Interviewer: Which surface of the target does the binder cover?

Designer: The target is a blue (type 1) copper domain protein from Halomicrobium, and the binder, a nanobody, covers a face made of strands, neighbouring loops and a short helix. All structures and effects on binding here are computed by a model, not measured.

Interviewer: The target sequence is: MLGTGVLGGCLSDSRDRTIAVGPGHRTVFEPEAVTVPSGATITWVLKSDNHNVVPATVPAGSDWEGTPGRPSITYGSGYSYETTFTISGTYDYFCQPHVDAGMTGSVVVE

The starting nanobody is: QVQLQESGGGLVQPGGSLRLSCAASGRTDNIILSSWFRQAPGKEREFVATALAAKGSTFYADSVQGRFTVSRDNAKNTVYLQMNSLKPEDTAVYYCAIIISRGRPGRPLYWGQGTQVTVSS

The predicted pose of the binder on its target:
């Protein structure tokens, strides 16, 4: 019924990625950069407090806005945010409270 | 390499205005954000304002909202901070910082040397 061949890439060769936000109280997105195919879902999981995901540059046509609310709104440990990327290109983002520490990341959508 | 040069600081009376500039030179293609920070003596550096490249969006620390305006001149690779209604608590060294994207990991954060703003009667 659900053929593992059809879904064989969904779990084991899945294009979905999880990004840790502030693991070990470090001001980083881990991994800092990921490359995924169009249609991949990226999940950010906060591992410490006082973080957000704010887009700096997105491909033309994208309406990705990052974590809900203005860039002054932050989230705490255990918060999870996800989005599915369809438009190809590079999505650069940062954590606003930690921009002075260089807390940035990117998703490259092929 | 990328170098940043702030200018426009000085001594001004309360209620006055200053306009800071941060000119970027070197390999400055694809600046994705420009930020202003400040540090008063004996205090930690604090965020002031950010200008994003892609959407022209800006945002500010609560303490300066409505008084400061950040803007960019892409042709000159320069970011500005217009500071109005200045208060003594705005006294600090102001730093600009930028992030440049190369479409790959390891995007460096570049800092200027700072410019002094003193608000005093």
């Amino acid at each position: 019924m659900l053929g593992t061949g059809v879904l064989g890439g969904c779990l084991s060769d899945s294009r979905d990625r999880t990004i840790a936000v502030g693991p070990g109280h470090r001001t980083v997105f881990e991994p800092e950069a990921v490359t995924v195919p169009s249609g991949a879902t990226i999940t950010w999981v906060l591992k410490s407090d006082n973080h957000n995901v704010v887009p700096a540059t997105v491909p033309a046509g994208s309406d990705w806005e990052g974590t809900p609310g203005r860039p002054s709104i932050t989230y705490g440990s255990g918060y999870s945010y996800e989005t599915t990327f369809t438009i190809s290109g590079t999505y650069d983002y940062f954590c606003q409270p930690h921009v002075d520490a260089g807390m940035t990341g990117s998703v490259v959508v092929e | 390499q990328v170098q940043l040069q702030e200018s426009g600081g000085g001594l001004v009376q309360p209620g006055g205005s200053l306009r800071l500039s941060c000119a970027a030179s070197g390999r400055t293609d694809n600046i994705i954000l420009s930020s202003w920070f400040r540090q008063a003596p004996g205090k930690e550096r604090e965020f002031v304002a950010t200008a994003l490249a892609a959407k022209g969006s800006t945002f500010y620390a609560d303490s300066v909202q409505g008084r400061f305006t950040v803007s960019r001149d892409n042709a000159k690779n320069t970011v500005y901070l217009q500071m109005n209604s200045l208060k003594p608590e705005d006294t600090a060294v102001y730093y600009c910082a930028i992030i440049i994207s190369r479409g790959r990991p390891g995007r460096p954060l570049y800092w200027g040397q700072g410019t002094q703003v003193t608000v005093s009667s």

Numbering is sequential along each chain, with no antibody scheme. Each round makes substitutions in the template, the best nanobody so far. What does Arg107 to Lys do, in CDR3?

Designer: It ranks far higher and becomes the template. The model cannot place the starting nanobody reliably, but now Lys107 lies against the target's Asp92, forms a salt bridge with it, and hydrogen bonds to Ser106 and the backbone of Gly105. Arginine is positive too, so lysine's smaller tip probably fits this spot better.

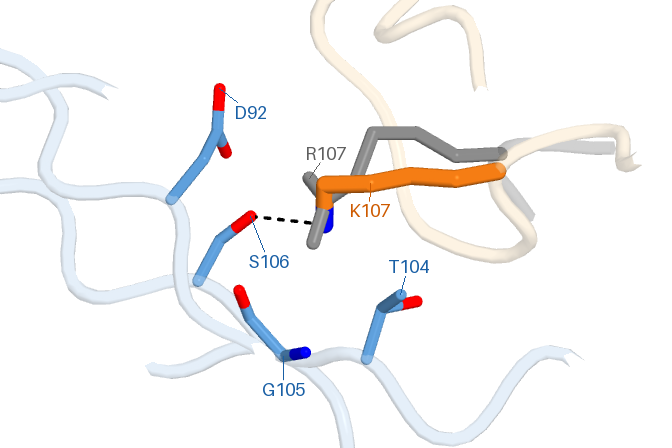
Arg107 to Lys beside the target's Asp92, Gly105 and Ser106, with the old side chain gray, the new one orange and target residues blue. Each close-up shows one of several predicted models, with close polar atoms joined by dashes; a bond that most other predictions lack is treated as absent in the text.

Interviewer: What about Ala53 to Leu, in CDR2?

Designer: By the model, that nanobody is much less likely to bind. Ala53 has no consistent contact with the target, and with leucine the whole placement becomes uncertain. The contacts don't explain why, and alanine stays.

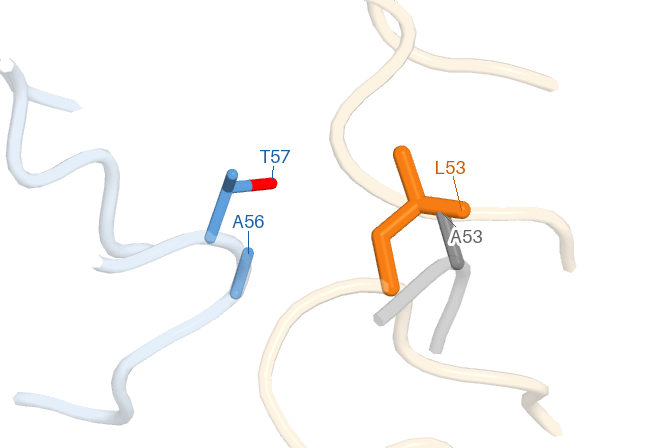
Ala53 to Leu near the target's Ala56 and Thr57.

Interviewer: And Pro105 to Asp together with Leu109 to Lys, both in CDR3?

Designer: The pair is predicted to impair binding severely. In the template, Pro105 rests on the target's Ala33 and Leu109 on its Asp100, whereas the variant has no dependable binding arrangement. Both substitutions put charge in place of a nonpolar contact, but their effects can't be separated.

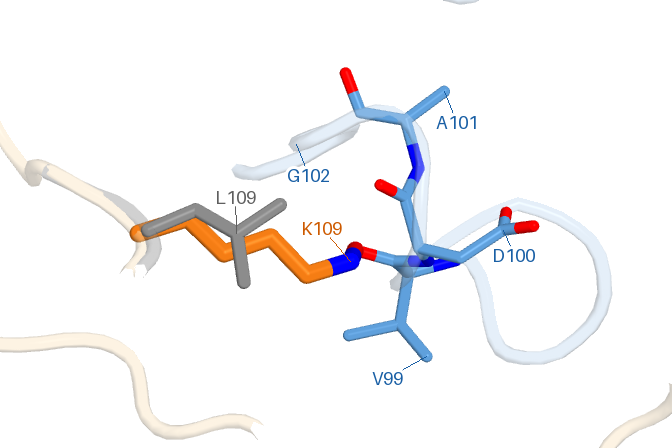
Leu109 to Lys near the target's Val99, Asp100 and Ala101.

Interviewer: How does Leu33 to Arg fare, in CDR1?

Designer: It ranks far lower. Leu33 sits against the target's Phe94 and Val99, and with arginine the model no longer settles on a complex. A long, charged side chain probably suits that hydrophobic patch poorly.

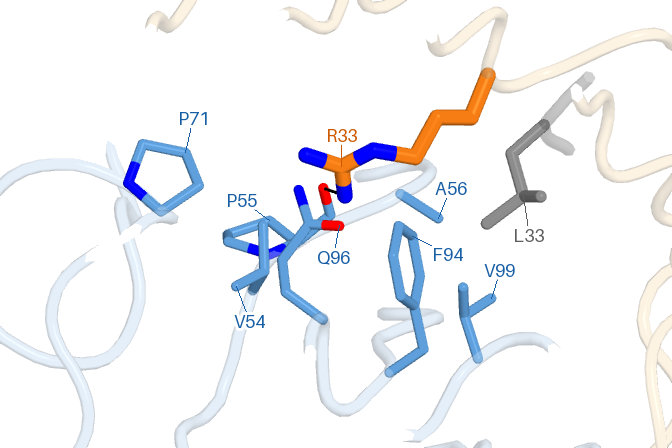
Leu33 to Arg beside the target's Phe94 and Val99.

Interviewer: What happens with Ser57 to Arg, in CDR2?

Designer: It is predicted to be harmless, with no real gain, so serine stays. Ser57 keeps no regular contact, and arginine only grazes the target's Pro55 and Pro71. The binder's Lys55 gains a hydrogen bond to the backbone of the target's Ser62, without moving the ranking appreciably.

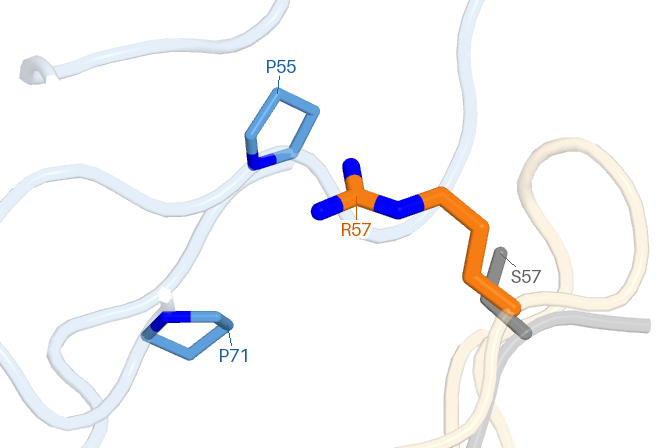
Ser57 to Arg near the target's Pro55 and Pro71.

Interviewer: Take Ser101 to Trp with Leu109 to Gln, in CDR3.

Designer: Together they are predicted to be very harmful. The template has Ser101 hydrogen bonding to the target's Asp92 and Leu109 touching its Asp100, but the variant cannot be placed with any certainty. A bulky ring might crowd Asp92, though this round can't assign blame to either substitution.

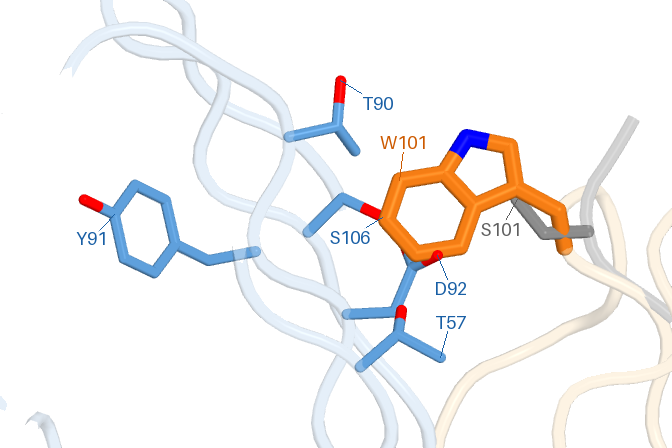
Ser101 to Trp, laid onto the template's pose, near the target's Thr90, Asp92 and Ser106.

Interviewer: What does Ile99 to Val do, in the same loop?

Designer: It ranks lower. The binder's Ile99 fits against the target's Thr104, while valine only brushes that residue and the target's Val99. Being one carbon shorter, it seems to lack the reach.

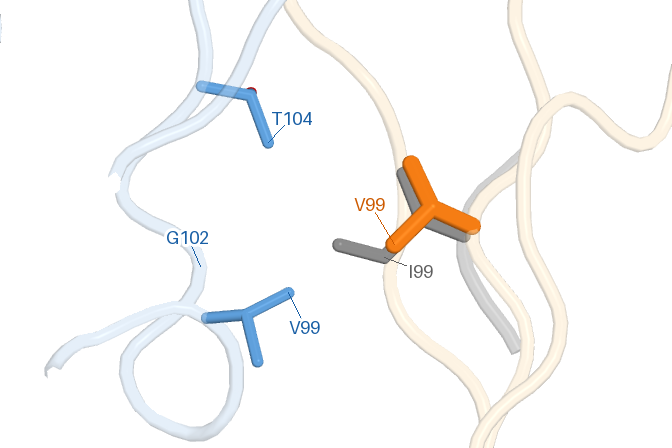
Ile99 to Val beside the target's Val99 and Thr104.

Interviewer: And Leu33 to Trp?

Designer: The model finds it much less likely to bind. Tryptophan still meets the target's Phe94 and Val99, but the binder's Phe37 loses its contact with that valine, and the binder's Ile99 comes off the target's Thr104. I infer that the large ring holds its neighbours away from the surface.

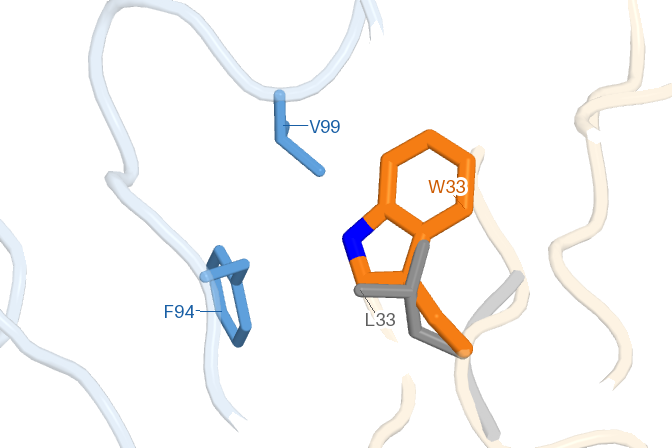
Leu33 to Trp against the target's Phe94 and Val99.

Interviewer: Next door in CDR1, how does Ile32 to Val turn out?

Designer: It is predicted to impair binding greatly. Ile32 spans the target's Ala56, Thr57 and Asp92, and with valine the model loses any clear placement. Isoleucine's extra carbon may be needed to fill the space between those strand residues.

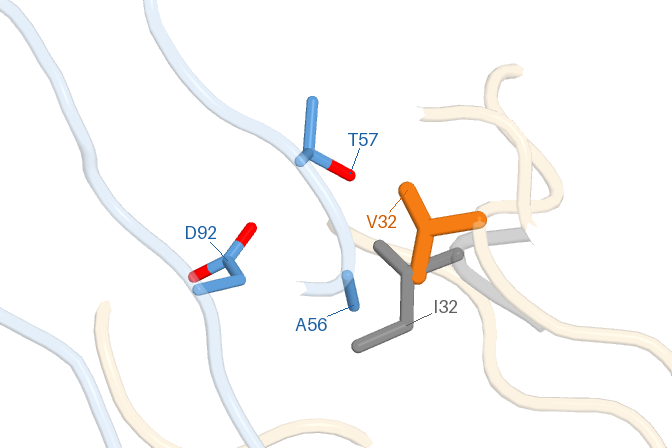
Ile32 to Val among the target's Ala56, Thr57 and Asp92.

Interviewer: What about Leu109 to Gln by itself?

Designer: That ranks far lower. Glutamine gives up leucine's packing against the target's Asp100 and hydrogen bonds to the backbone of the target's Val99 instead. Nonpolar contact with this helix appears to be worth more. Since this substitution does so much damage alone, its earlier pairing says little about Trp101.

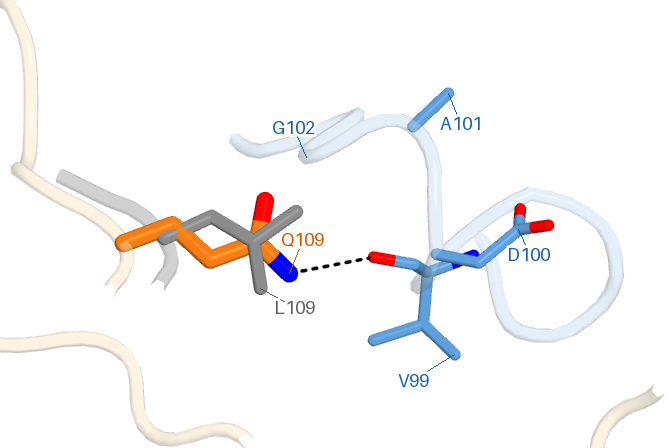
Leu109 to Gln beside the target's Val99 and Asp100.

Interviewer: And Lys55 to Arg in CDR2, with Ser101 to Arg in CDR3?

Designer: The pair is predicted to improve binding, and both enter the template. Where Lys55 only skims the target's Ser62, Arg55 hydrogen bonds to the backbone of Ser62 and Trp64. Arg101 replaces serine's hydrogen bond to the target's Asp92 with packing and a salt bridge, although the binder's Pro105 slips off the target's Ala33. Arginine suits both backbone oxygens and acidic side chains, so either substitution could be responsible.

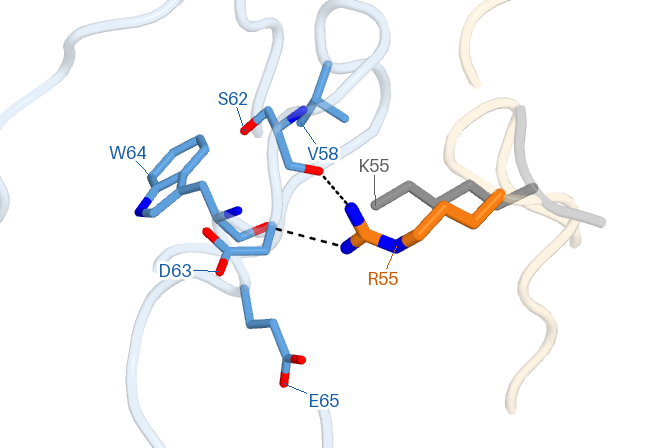
Lys55 to Arg near the target's Ser62 and Trp64.

Interviewer: What comes of Arg104 to Val, in CDR3?

Designer: It ranks higher and is carried forward. Arg104 leans on the target's Ala33 and hydrogen bonds to its Thr35, while valine settles against its Ser106 and Val108. The binder's Lys107 loses its hydrogen bond to the target's Gly105 backbone, but a compact hydrophobic contact on this strand apparently outweighs the losses.

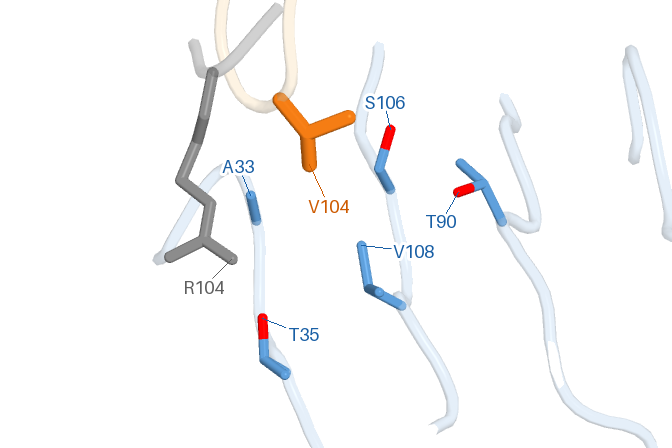
Arg104 to Val among the target's Ala33, Thr35, Ser106 and Val108.

Interviewer: How about Leu52 to Val with Ala53 to Leu, in CDR2?

Designer: This combination is predicted to be harmful. Val52 keeps leucine's contacts with the target's Ala56 and Phe94, but Leu53 loses alanine's light touch on Ala56, and the binder's Leu33 parts from the target's Val99. The loop may sit differently, though neither substitution can be singled out.

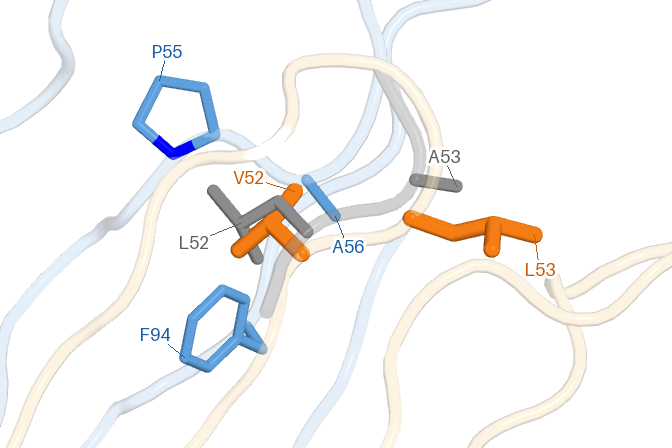
Leu52 to Val and Ala53 to Leu near the target's Pro55, Ala56 and Phe94.

Interviewer: And Leu52 to Ala?

Designer: It ranks about level, so the template is unchanged. Alanine makes only faint contact with the target's Pro55, Ala56 and Phe94. The binder's Leu33 trades the target's Val99 for Ala56, and its Phe59 leaves the target's Gln96. Meanwhile the binder's Ala53 forms a backbone hydrogen bond with Ala56, and its Ala54 meets the target's Pro55. The loop seems to compensate by settling closer.

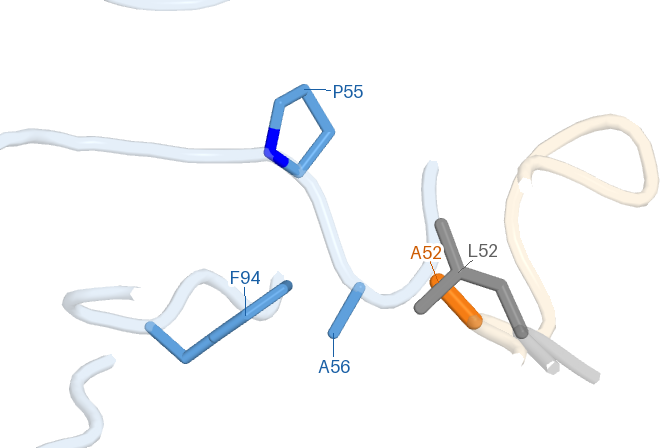
Leu52 to Ala near the target's Pro55, Ala56 and Phe94.

Interviewer: What if Ala53 to Leu comes with Ser57 to Arg?

Designer: That variant is less likely to bind, by the model. Leu53 rests on the target's Thr57, where alanine grazes Ala56, and Arg57 reaches only lightly to the target's Pro71. These contacts don't account for the drop. Arg57 alone is neutral in an earlier template, which casts suspicion on the leucine without settling the matter.

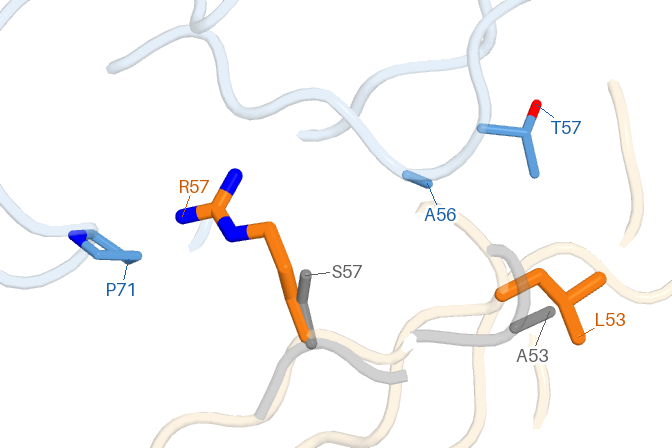
Ala53 to Leu and Ser57 to Arg near the target's Ala56, Thr57 and Pro71.

Interviewer: And Ala53 to Leu with Pro108 to Asp, in CDR3?

Designer: The ranking hardly changes, and neither is kept. Leu53 again meets the target's Thr57, while neither proline nor aspartate at 108 holds a contact. The binder's Lys107 regains its hydrogen bond to the target's Gly105 backbone, and its Arg101 loses packing against the target's Asp92. Leucine at 53 can therefore be tolerated, seemingly depending on the rest of the nanobody.

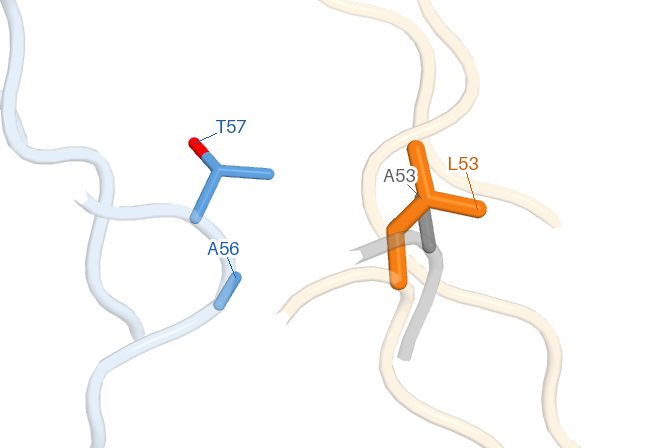
Ala53 to Leu beside the target's Ala56 and Thr57.

Interviewer: What does Phe59 to Leu do, in CDR2?

Designer: It is predicted to impair binding. Phe59 covers the target's Pro71, Phe94 and Gln96, but leucine retains only Pro71, and the binder's framework Phe47 also loses Gln96. A new backbone hydrogen bond between the binder's Ala53 and the target's Ala56 doesn't make up for that. The broad aromatic ring is probably what bridges this patch.

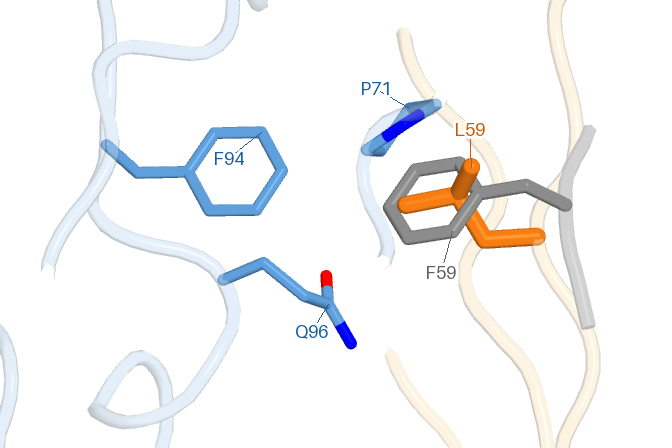
Phe59 to Leu near the target's Pro71, Phe94 and Gln96.

Interviewer: And Leu33 to Val?

Designer: It is predicted to be harmless, without a gain, so leucine remains. Valine keeps the target's Phe94 but misses its Val99. The binder's Ala54 picks up the target's Ala56, while its Arg101 loses packing against the target's Asp92. Alongside the arginine and tryptophan results, this suggests that position 33 needs a modestly sized hydrophobic residue.

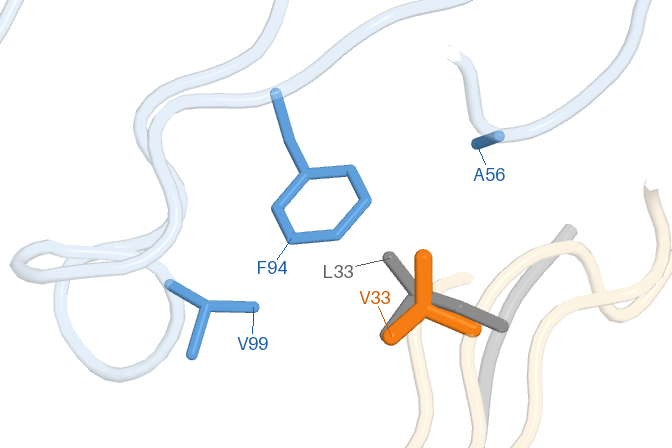
Leu33 to Val near the target's Ala56, Phe94 and Val99.

Interviewer: Which design comes out best overall?

Designer: The one carrying Lys55 to Arg, Ser101 to Arg, Arg104 to Val and Arg107 to Lys. It ranks far above the start, and the model is confident of its interface.

Its sequence is: QVQLQESGGGLVQPGGSLRLSCAASGRTDNIILSSWFRQAPGKEREFVATALAARGSTFYADSVQGRFTVSRDNAKNTVYLQMNSLKPEDTAVYYCAIIIRRGVPGKPLYWGQGTQVTVSS

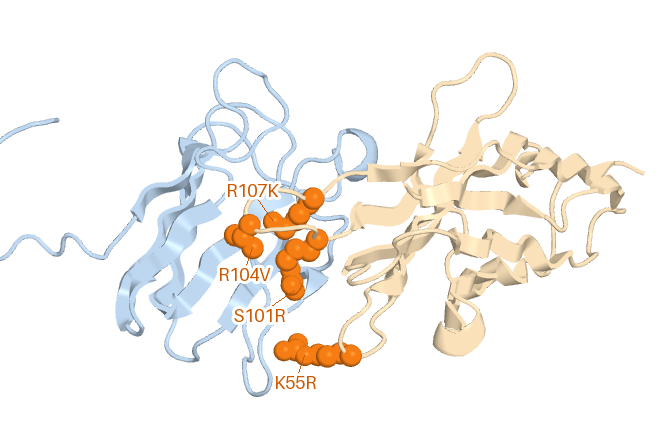
The whole final complex, with the target pale blue, the binder pale orange and side chains that differ from the start as orange spheres.

Interviewer: So what does this target want from a binder?

Designer: The predictions favor positive charge beside the target's Asp92, with lysine at binder position 107 and arginine at 101, though the latter's gain comes only in company with Arg55. They also favor well-sized nonpolar side chains in the binder: isoleucine at 32 and 99, leucine or valine at 33 against the target's Phe94, phenylalanine at 59, valine at 104 against the target's Val108, and leucine at 109 on the helix.

The framework contributes too, although no round varies it. The binder's Phe37, Phe47 and Trp111 cover the target's Val99, Gln96 and Asp100, and its Arg45 and Asp62 form salt bridges with the target's Asp100 and Arg70, respectively.

Binder positions 52 and 57 look more forgiving, while leucine at 53 never brings a gain and usually accompanies a loss. Above all, the predictions favor avoiding charge or great bulk at 33, polar residues at 109, and smaller side chains at 32, 59 and 99.